Tuning a nanobody against ribosomal protein bL21

The surface in question lay on bL21, a large ribosomal subunit protein from Ferrimicrobium. It took in strands near the N-terminus, where valines mix with lysines, and ran across to an aspartate-rich loop and a short helix. The starting nanobody covered the strands mainly with CDR3, the acidic loop with CDR2, and the helix region with its framework.

Target sequence: MYAVVDVGSKQAKVFEGRTVLVERIHALAGDEVSLRPVLFVDDDRVLARSDELARVTVRGEIVDEVKGTKVIGFRYKSKANERKHFGHRQKYTRVKITSIVAE

Starting nanobody: QVQLVESGGGSVQAGGSLRLSCAASGSTSGIFLRGWFRQAPGKEREGVAALDVGNGKRYYADSVKGRFTVSLDNAKNTVYLQMNSLKPEDTALYYCAALSVSPSFEDPLFVDIYWGQGTQVTVSA

Here is the predicted structure of the unmutated complex.
Amino acid sequence: MYAVVDVGSKQAKVFEGRTVLVERIHALAGDEVSLRPVLFVDDDRVLARSDELARVTVRGEIVDEVKGTKVIGFRYKSKANERKHFGHRQKYTRVKITSIVAE
Amino acid sequence: QVQLVESGGGSVQAGGSLRLSCAASGSTSGIFLRGWFRQAPGKEREGVAALDVGNGKRYYADSVKGRFTVSLDNAKNTVYLQMNSLKPEDTALYYCAALSVSPSFEDPLFVDIYWGQGTQVTVSA
């Protein structure tokens, strides 16, 4: 049993009891969050239609913030935009998946 | 990147059969699910059939169980949908899809979803 969920601009495959990285959520460690499912798969079914997915709940708990791999940007020198975009690291929130329930 | 190419669509009378094919090329090693979806005019896209690449388990929408069969030829990297006992309600644009775990420096469980361009199936009464 697993789900595929939105994690910002991307999707991720998630399982109960495992962690996932999502685009930064402004919340405290221990806070509960819900993740939007786009697919649900168990032994008997694959759910993908929006009315089916409305009965799927993916819940998680905020663990901590994680910085991604450093991204090195290159730009032509221009007078308008020479500032800091080199060496940026994308921030993610680590979420422990506490339940995946399909009614 | 994964490219998907469907073929086998067409027109058939009710009770007839068609076989759809979906060939995958490119970086296919991360694919964990191959599936068929369909969309009739004015309706939401719905899942029709799927195959788990790792364990071979097959899944079907209730509306097609017993009539449709999904299969995979690993040597040709091609998924098939055998459609028997076709009904006018099966008329739709059929898409194949592949779900792949993409390599990522941030999270190796990110999923890429690849779609074919679709093949039309028309079932006349």

Every structure and binding effect here was computed, and none was measured. Numbering is sequential along each chain, with no antibody scheme. A script chose the substitutions, all in the binder, and each mutant was compared with the baseline, the best design up to that point.

F110Q/V111Q replaced two CDR3 residues: F110 lay against target V7 and K10, while V111 nestled among target V4, Q11, A12 and K13 and paired backbones with Q11. From what the model said, binding likely diminished sharply. No reliable pose emerged, perhaps because polar amides suited this greasy patch poorly.

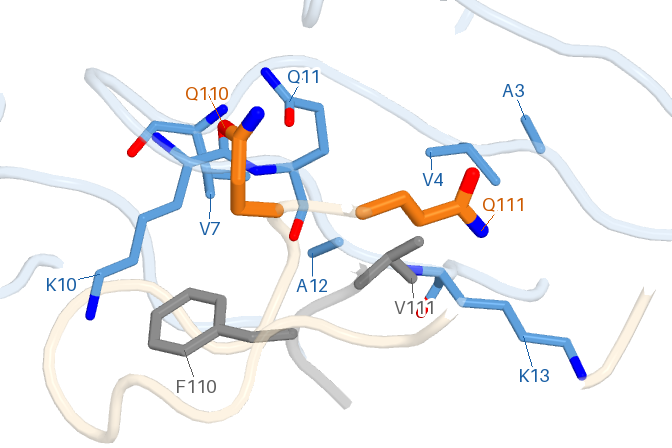
F110Q/V111Q on the earlier pose near target V4, V7 and K10 to K13, with old side chains gray, new ones orange and target residues blue. The close-ups each come from a single predicted structure, whose polar contacts are dashed; the text counts only contacts that most of the models share.

V111R changed only the valine seated beside target V4 and A12. The model reported severely impaired binding. It could not place the binder with confidence, suggesting that this snug site had no room for a long, charged side chain.

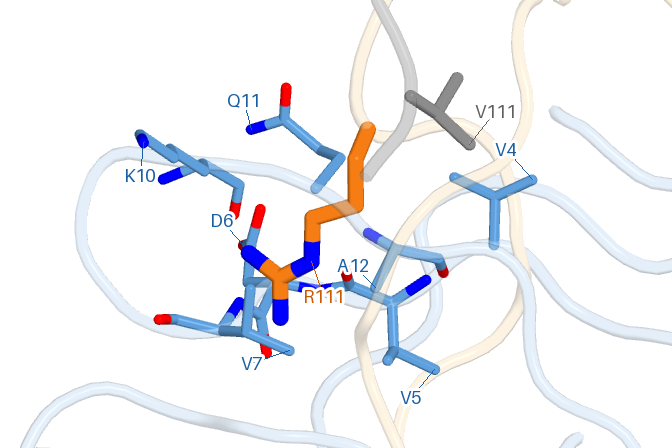
V111R on the earlier pose, near target V4, Q11 and A12.

D107E/F110Y altered an aspartate hydrogen-bonded to the backbone of target L21 and the ring on target V7 and K10. The predicted effect was positive, making this the baseline. E107 formed a salt bridge with target R18, Y110 kept the ring's contacts, and binder P108 settled against target V20 and L21. Either substitution could have been responsible.

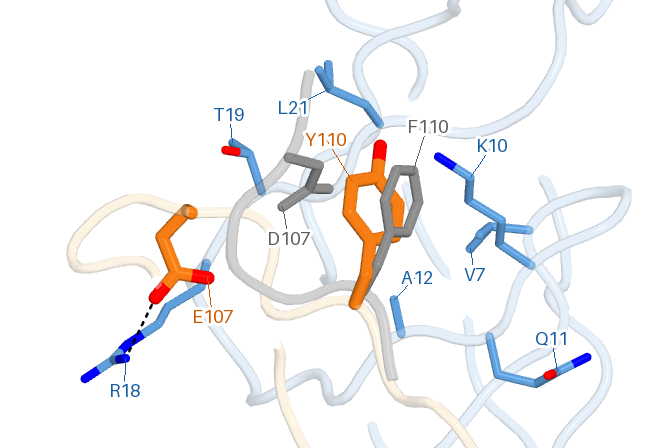
D107E/F110Y with target V7, K10, R18 and L21.

V101F/Y110F enlarged a valine that grazed target K13 and removed the hydroxyl from the ring on target V7 and K10. With both, affinity was expected to fall. F101 leaned on K13 and F110 added target Y92, but binder Y59 lost its hydrogen bond to target D42. Extra packing apparently did not compensate.

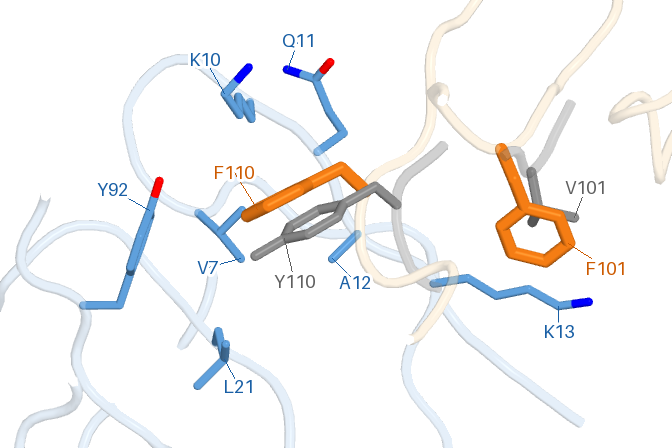
V101F/Y110F with target V7, K10, K13 and Y92.

K57R swapped a CDR2 lysine that touched target D43 and hydrogen-bonded to its backbone. According to the model, this likely weakened binding. Arginine traded that bond for a salt bridge with D43, possibly a poor exchange on an exposed loop.

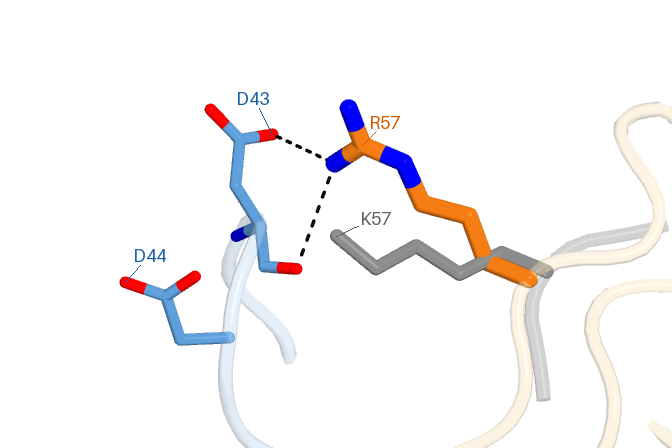
K57R with target D43 and D44.

In Y59F/L99F, the tyrosine had lain along target D44, R45 and V46 and bonded to the D42 backbone, while the leucine brushed target V4 and L39. The model returned essentially unaltered binding, and the baseline stayed. F59 kept the packing without the bond and F99 pressed on L39, so a loss and a gain may have cancelled.

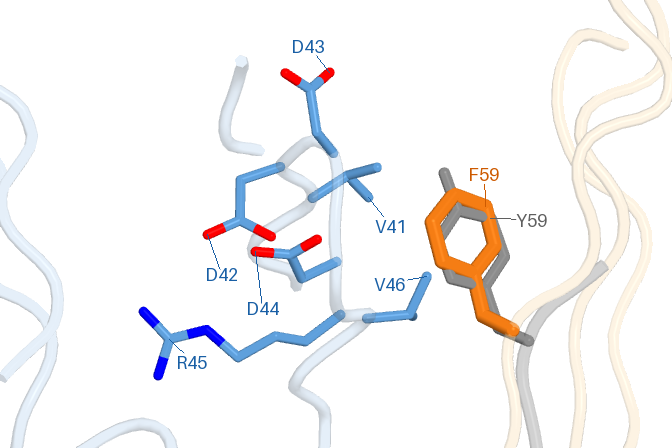
Y59F along target V41 to V46.

V101L/L109D changed two neighbors of target K13, one grazing it and the other pairing with its backbone. The computed effect was positive, and the pair was kept. Neither contact changed, but binder E107 now met target V20 and L21 and bonded to the L21 backbone. A shift in CDR3 may have been the cause.

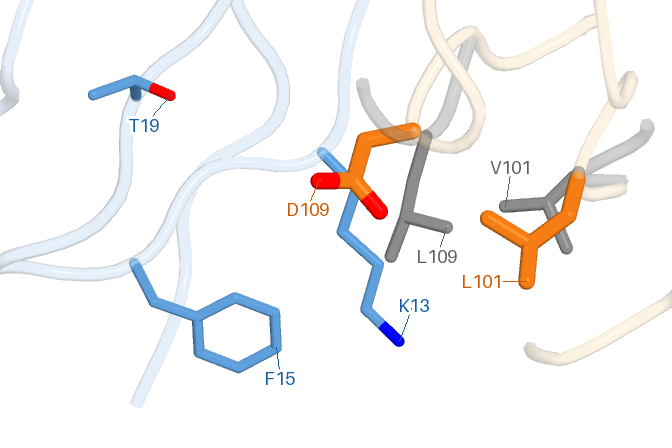
V101L/L109D with target K13, F15 and T19.

Y110N removed the ring on target V7 and K10, which in this baseline also hydrogen-bonded to the backbone of target L21. Affinity was predicted to drop. Asparagine only skimmed the site, probably being too short to fill it, and binder E107 left L21 for K10.

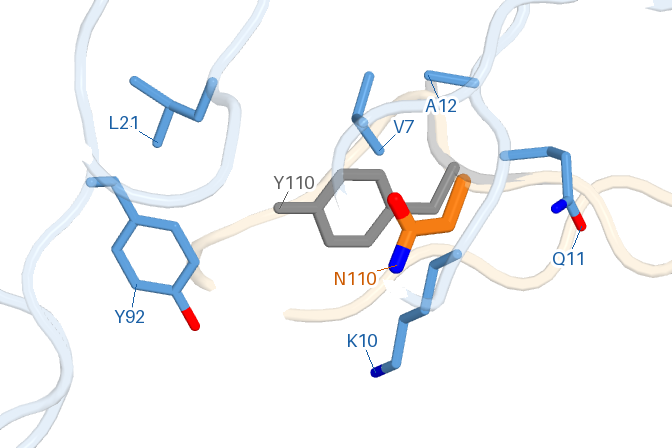
Y110N with target V7, K10 and L21.

Y110F took just the hydroxyl from that same tyrosine. By the model's account, binding likely suffered greatly. The ring still covered target V7 and K10 and reached Y92, but both it and binder E107 lost their bonds to target L21. The hydroxyl may have helped position the loop, though the contacts did not explain why this fared worse than asparagine.

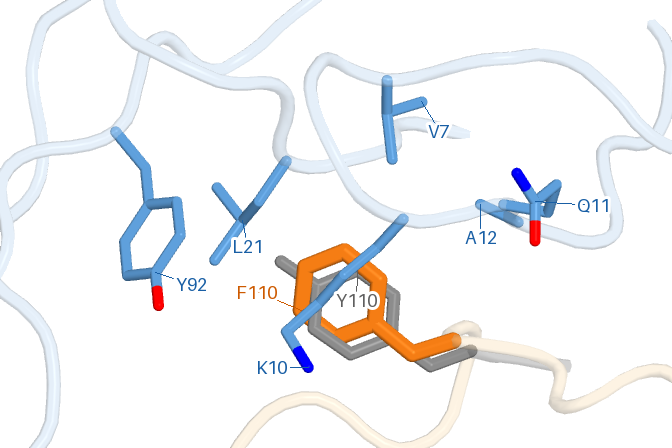
Y110F with target V7, K10, L21 and Y92.

F32Y/Y59R changed the CDR1 ring resting on target Y2 and K13, and the tyrosine along target V41, D43, R45 and V46. The output indicated badly impaired binding. With no trustworthy pose, this mutant alone could not show which substitution was at fault.

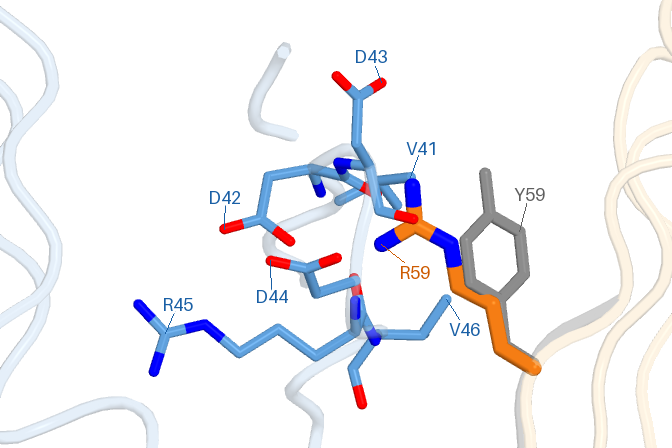
Y59R on the earlier pose, along target V41 to V46.

L101I/E106T/I113H replaced a leucine grazing target K13, a glutamate against target G68 and Y92, and an isoleucine brushing target Q11 and V38. The modelled effect was negative. I101 packed on K13 and H113 bonded to Q11, but T106 had no lasting contact, and binder E107 and Y110 lost their bonds to target L21. Those losses may have outweighed the gains.

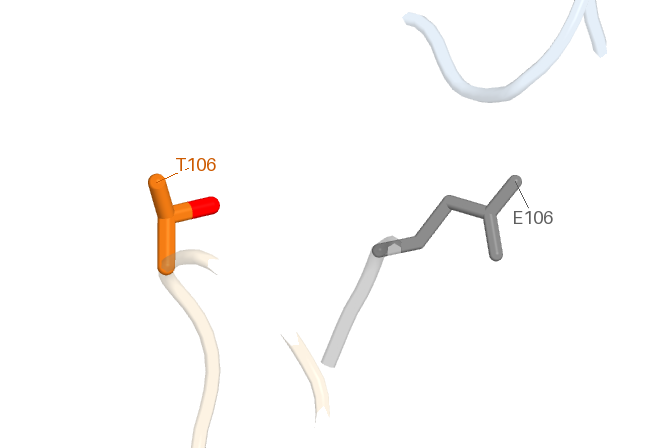
E106T, with the old binder laid onto the new pose and no target residue near enough to draw.

F32S/L99N/F105S swapped the ring on target Y2 and K13, a leucine near target V4 and L39, and a ring just reaching target T69. With these, affinity was expected to plunge. No dependable complex formed, plausibly because so much hydrophobic surface went at once.

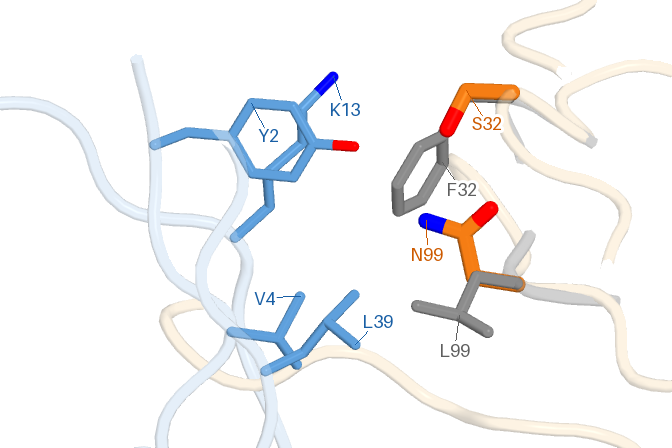
F32S and L99N on the earlier pose, near target Y2, V4, K13 and L39.

F32E put an acid in place of the ring on target Y2 and K13. The model suggested much weaker binding. The pose was uncertain despite the nearby lysine, so packing probably mattered more here than charge pairing.

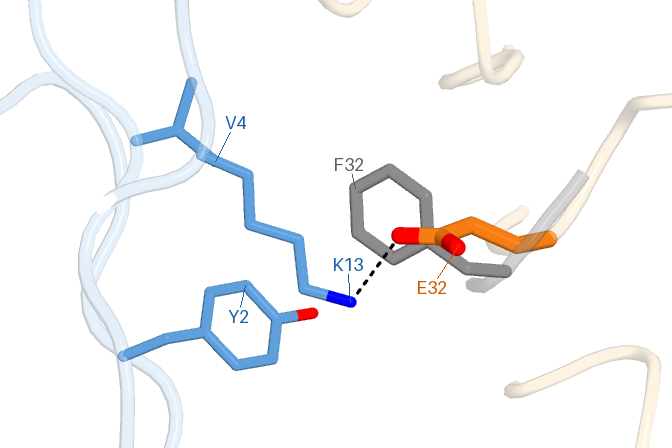
F32E with target Y2, V4 and K13.

Y59R, by itself, replaced the tyrosine along target V41, D43, R45 and V46. The model gave improved binding, and this became the baseline. Arginine stretched along the loop and bonded to the backbone of target D42, its charge presumably suiting the aspartates. That pointed to F32Y as the trouble in the earlier pair.

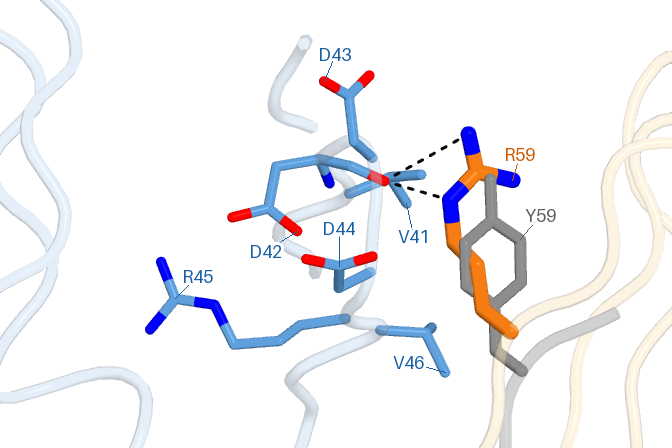
Y59R along target V41 to V46.

L101I moved the branch point of the leucine grazing target K13. The predicted effect was negative. Isoleucine made no steady contact, but so small a loss hardly explained the result.

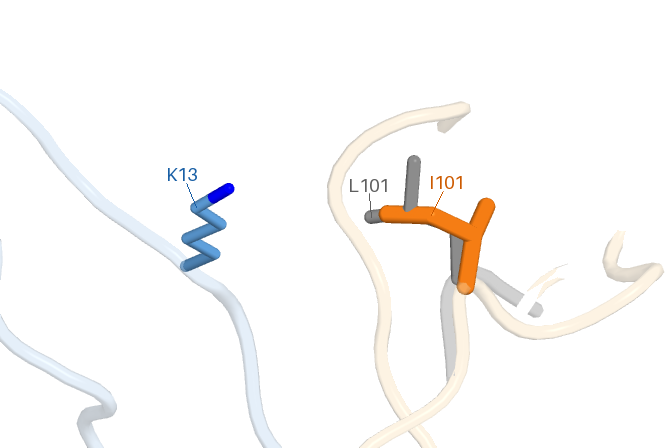
L101I beside target K13.

P108T replaced a proline that had no persistent target contact in this baseline. Affinity was predicted to rise, and the substitution was carried forward. T108 packed on target V20 and hydrogen-bonded to the L21 backbone, while binder E106 moved onto L21. Unlike proline, threonine can donate hydrogen bonds, which likely suited this strand.

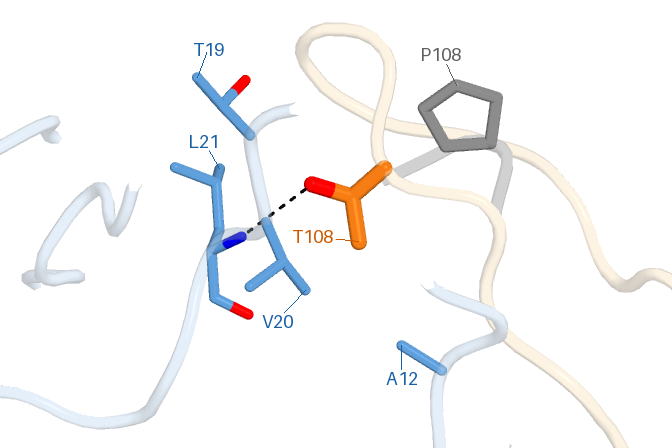
P108T with target T19, V20 and L21, the old binder laid onto the new pose.

E107Y/Y110W/V111L enlarged a glutamate brushing target T19, the tyrosine on target V7 and K10, and the valine among target V4, A12 and K13. Going by the model, binding likely diminished steeply. Both new rings reached target L21 and Y92, and L111 kept the valine's contacts, but binder T108 lost its bond to L21. The added bulk may have displaced the loop.

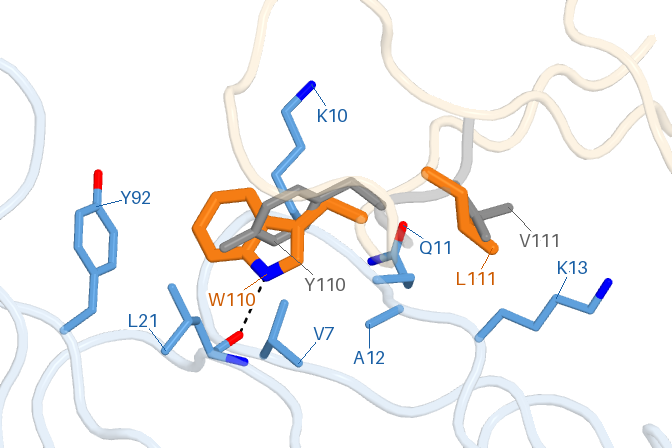
Y110W and V111L with target V7, K10 to K13, L21 and Y92.

L99G/F105H removed the side chain brushing target V4 and L39 and changed a ring that now lay on target L21, G68 and Y92. The prediction was heavily impaired binding. No credible pose remained, and either a floppier loop base or a more polar ring could have been the reason.

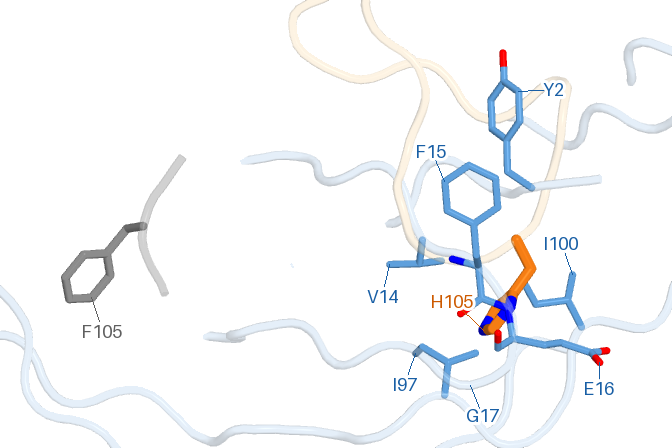
F105H on the earlier pose, near target F15, E16 and G17.

K57R/P103G/D109L changed the lysine bonded to target D43, a proline without steady target contact, and the aspartate paired with the backbone of target K13. The computed effect was positive, and all three were kept. This time R57 retained the D43 backbone bond and added a salt bridge to target D44. G103 still made no lasting contact, and L109 preserved the pairing. The new surroundings may have suited arginine better, but no substitution could be credited alone.

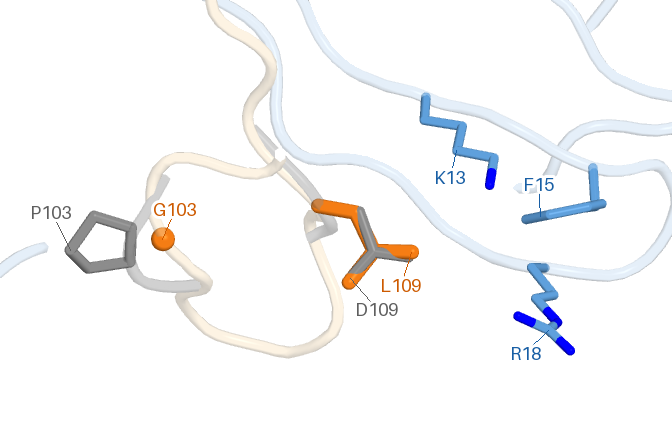
P103G and D109L with target K13, F15 and R18.

That mutant was the best overall, with a confidently modelled interface and far better predicted binding than the start. It carried K57R/Y59R/V101L/P103G/D107E/P108T/F110Y, with position 109 back at leucine.

Final nanobody: QVQLVESGGGSVQAGGSLRLSCAASGSTSGIFLRGWFRQAPGKEREGVAALDVGNGRRRYADSVKGRFTVSLDNAKNTVYLQMNSLKPEDTALYYCAALSLSGSFEETLYVDIYWGQGTQVTVSA

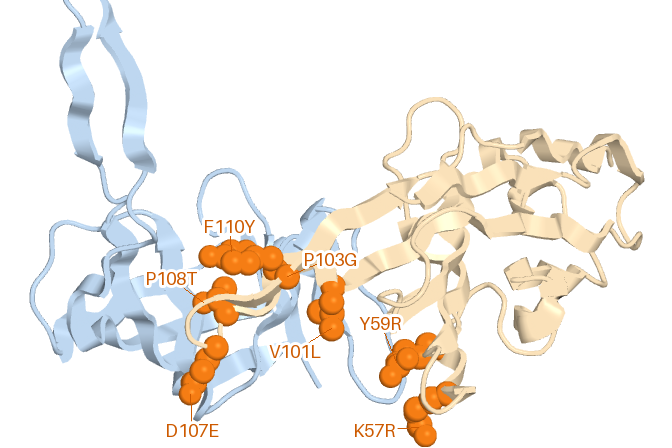
The final complex, with the target pale blue, the binder pale orange and side chains that differ from the start as orange spheres.

Taken together, the predictions favored a compact hydrophobic valine at binder 111, beside target V4 and A12, and phenylalanine at 32, on target Y2 and K13. They favored tyrosine at 110, against target K10, and a hydrogen-bond donor such as threonine at 108, facing the target L21 backbone. Position 109 paired through its backbone and appeared in improved designs as either leucine or aspartate. Binder F105 and E106 covered target L21 in the final model, though neither was tested alone.

At the target's acidic loop, the predictions favored arginine at binder 59, and at 57 only alongside other changes. The untested framework residues F37, E44 and E46 held the region around target A48, R49 and S50. The changes to avoid, by these predictions, were charged or polar replacements at 32 and 111, phenylalanine or asparagine at 110, isoleucine at 101, and enlarging several CDR3 side chains together, which added contacts yet lowered predicted binding.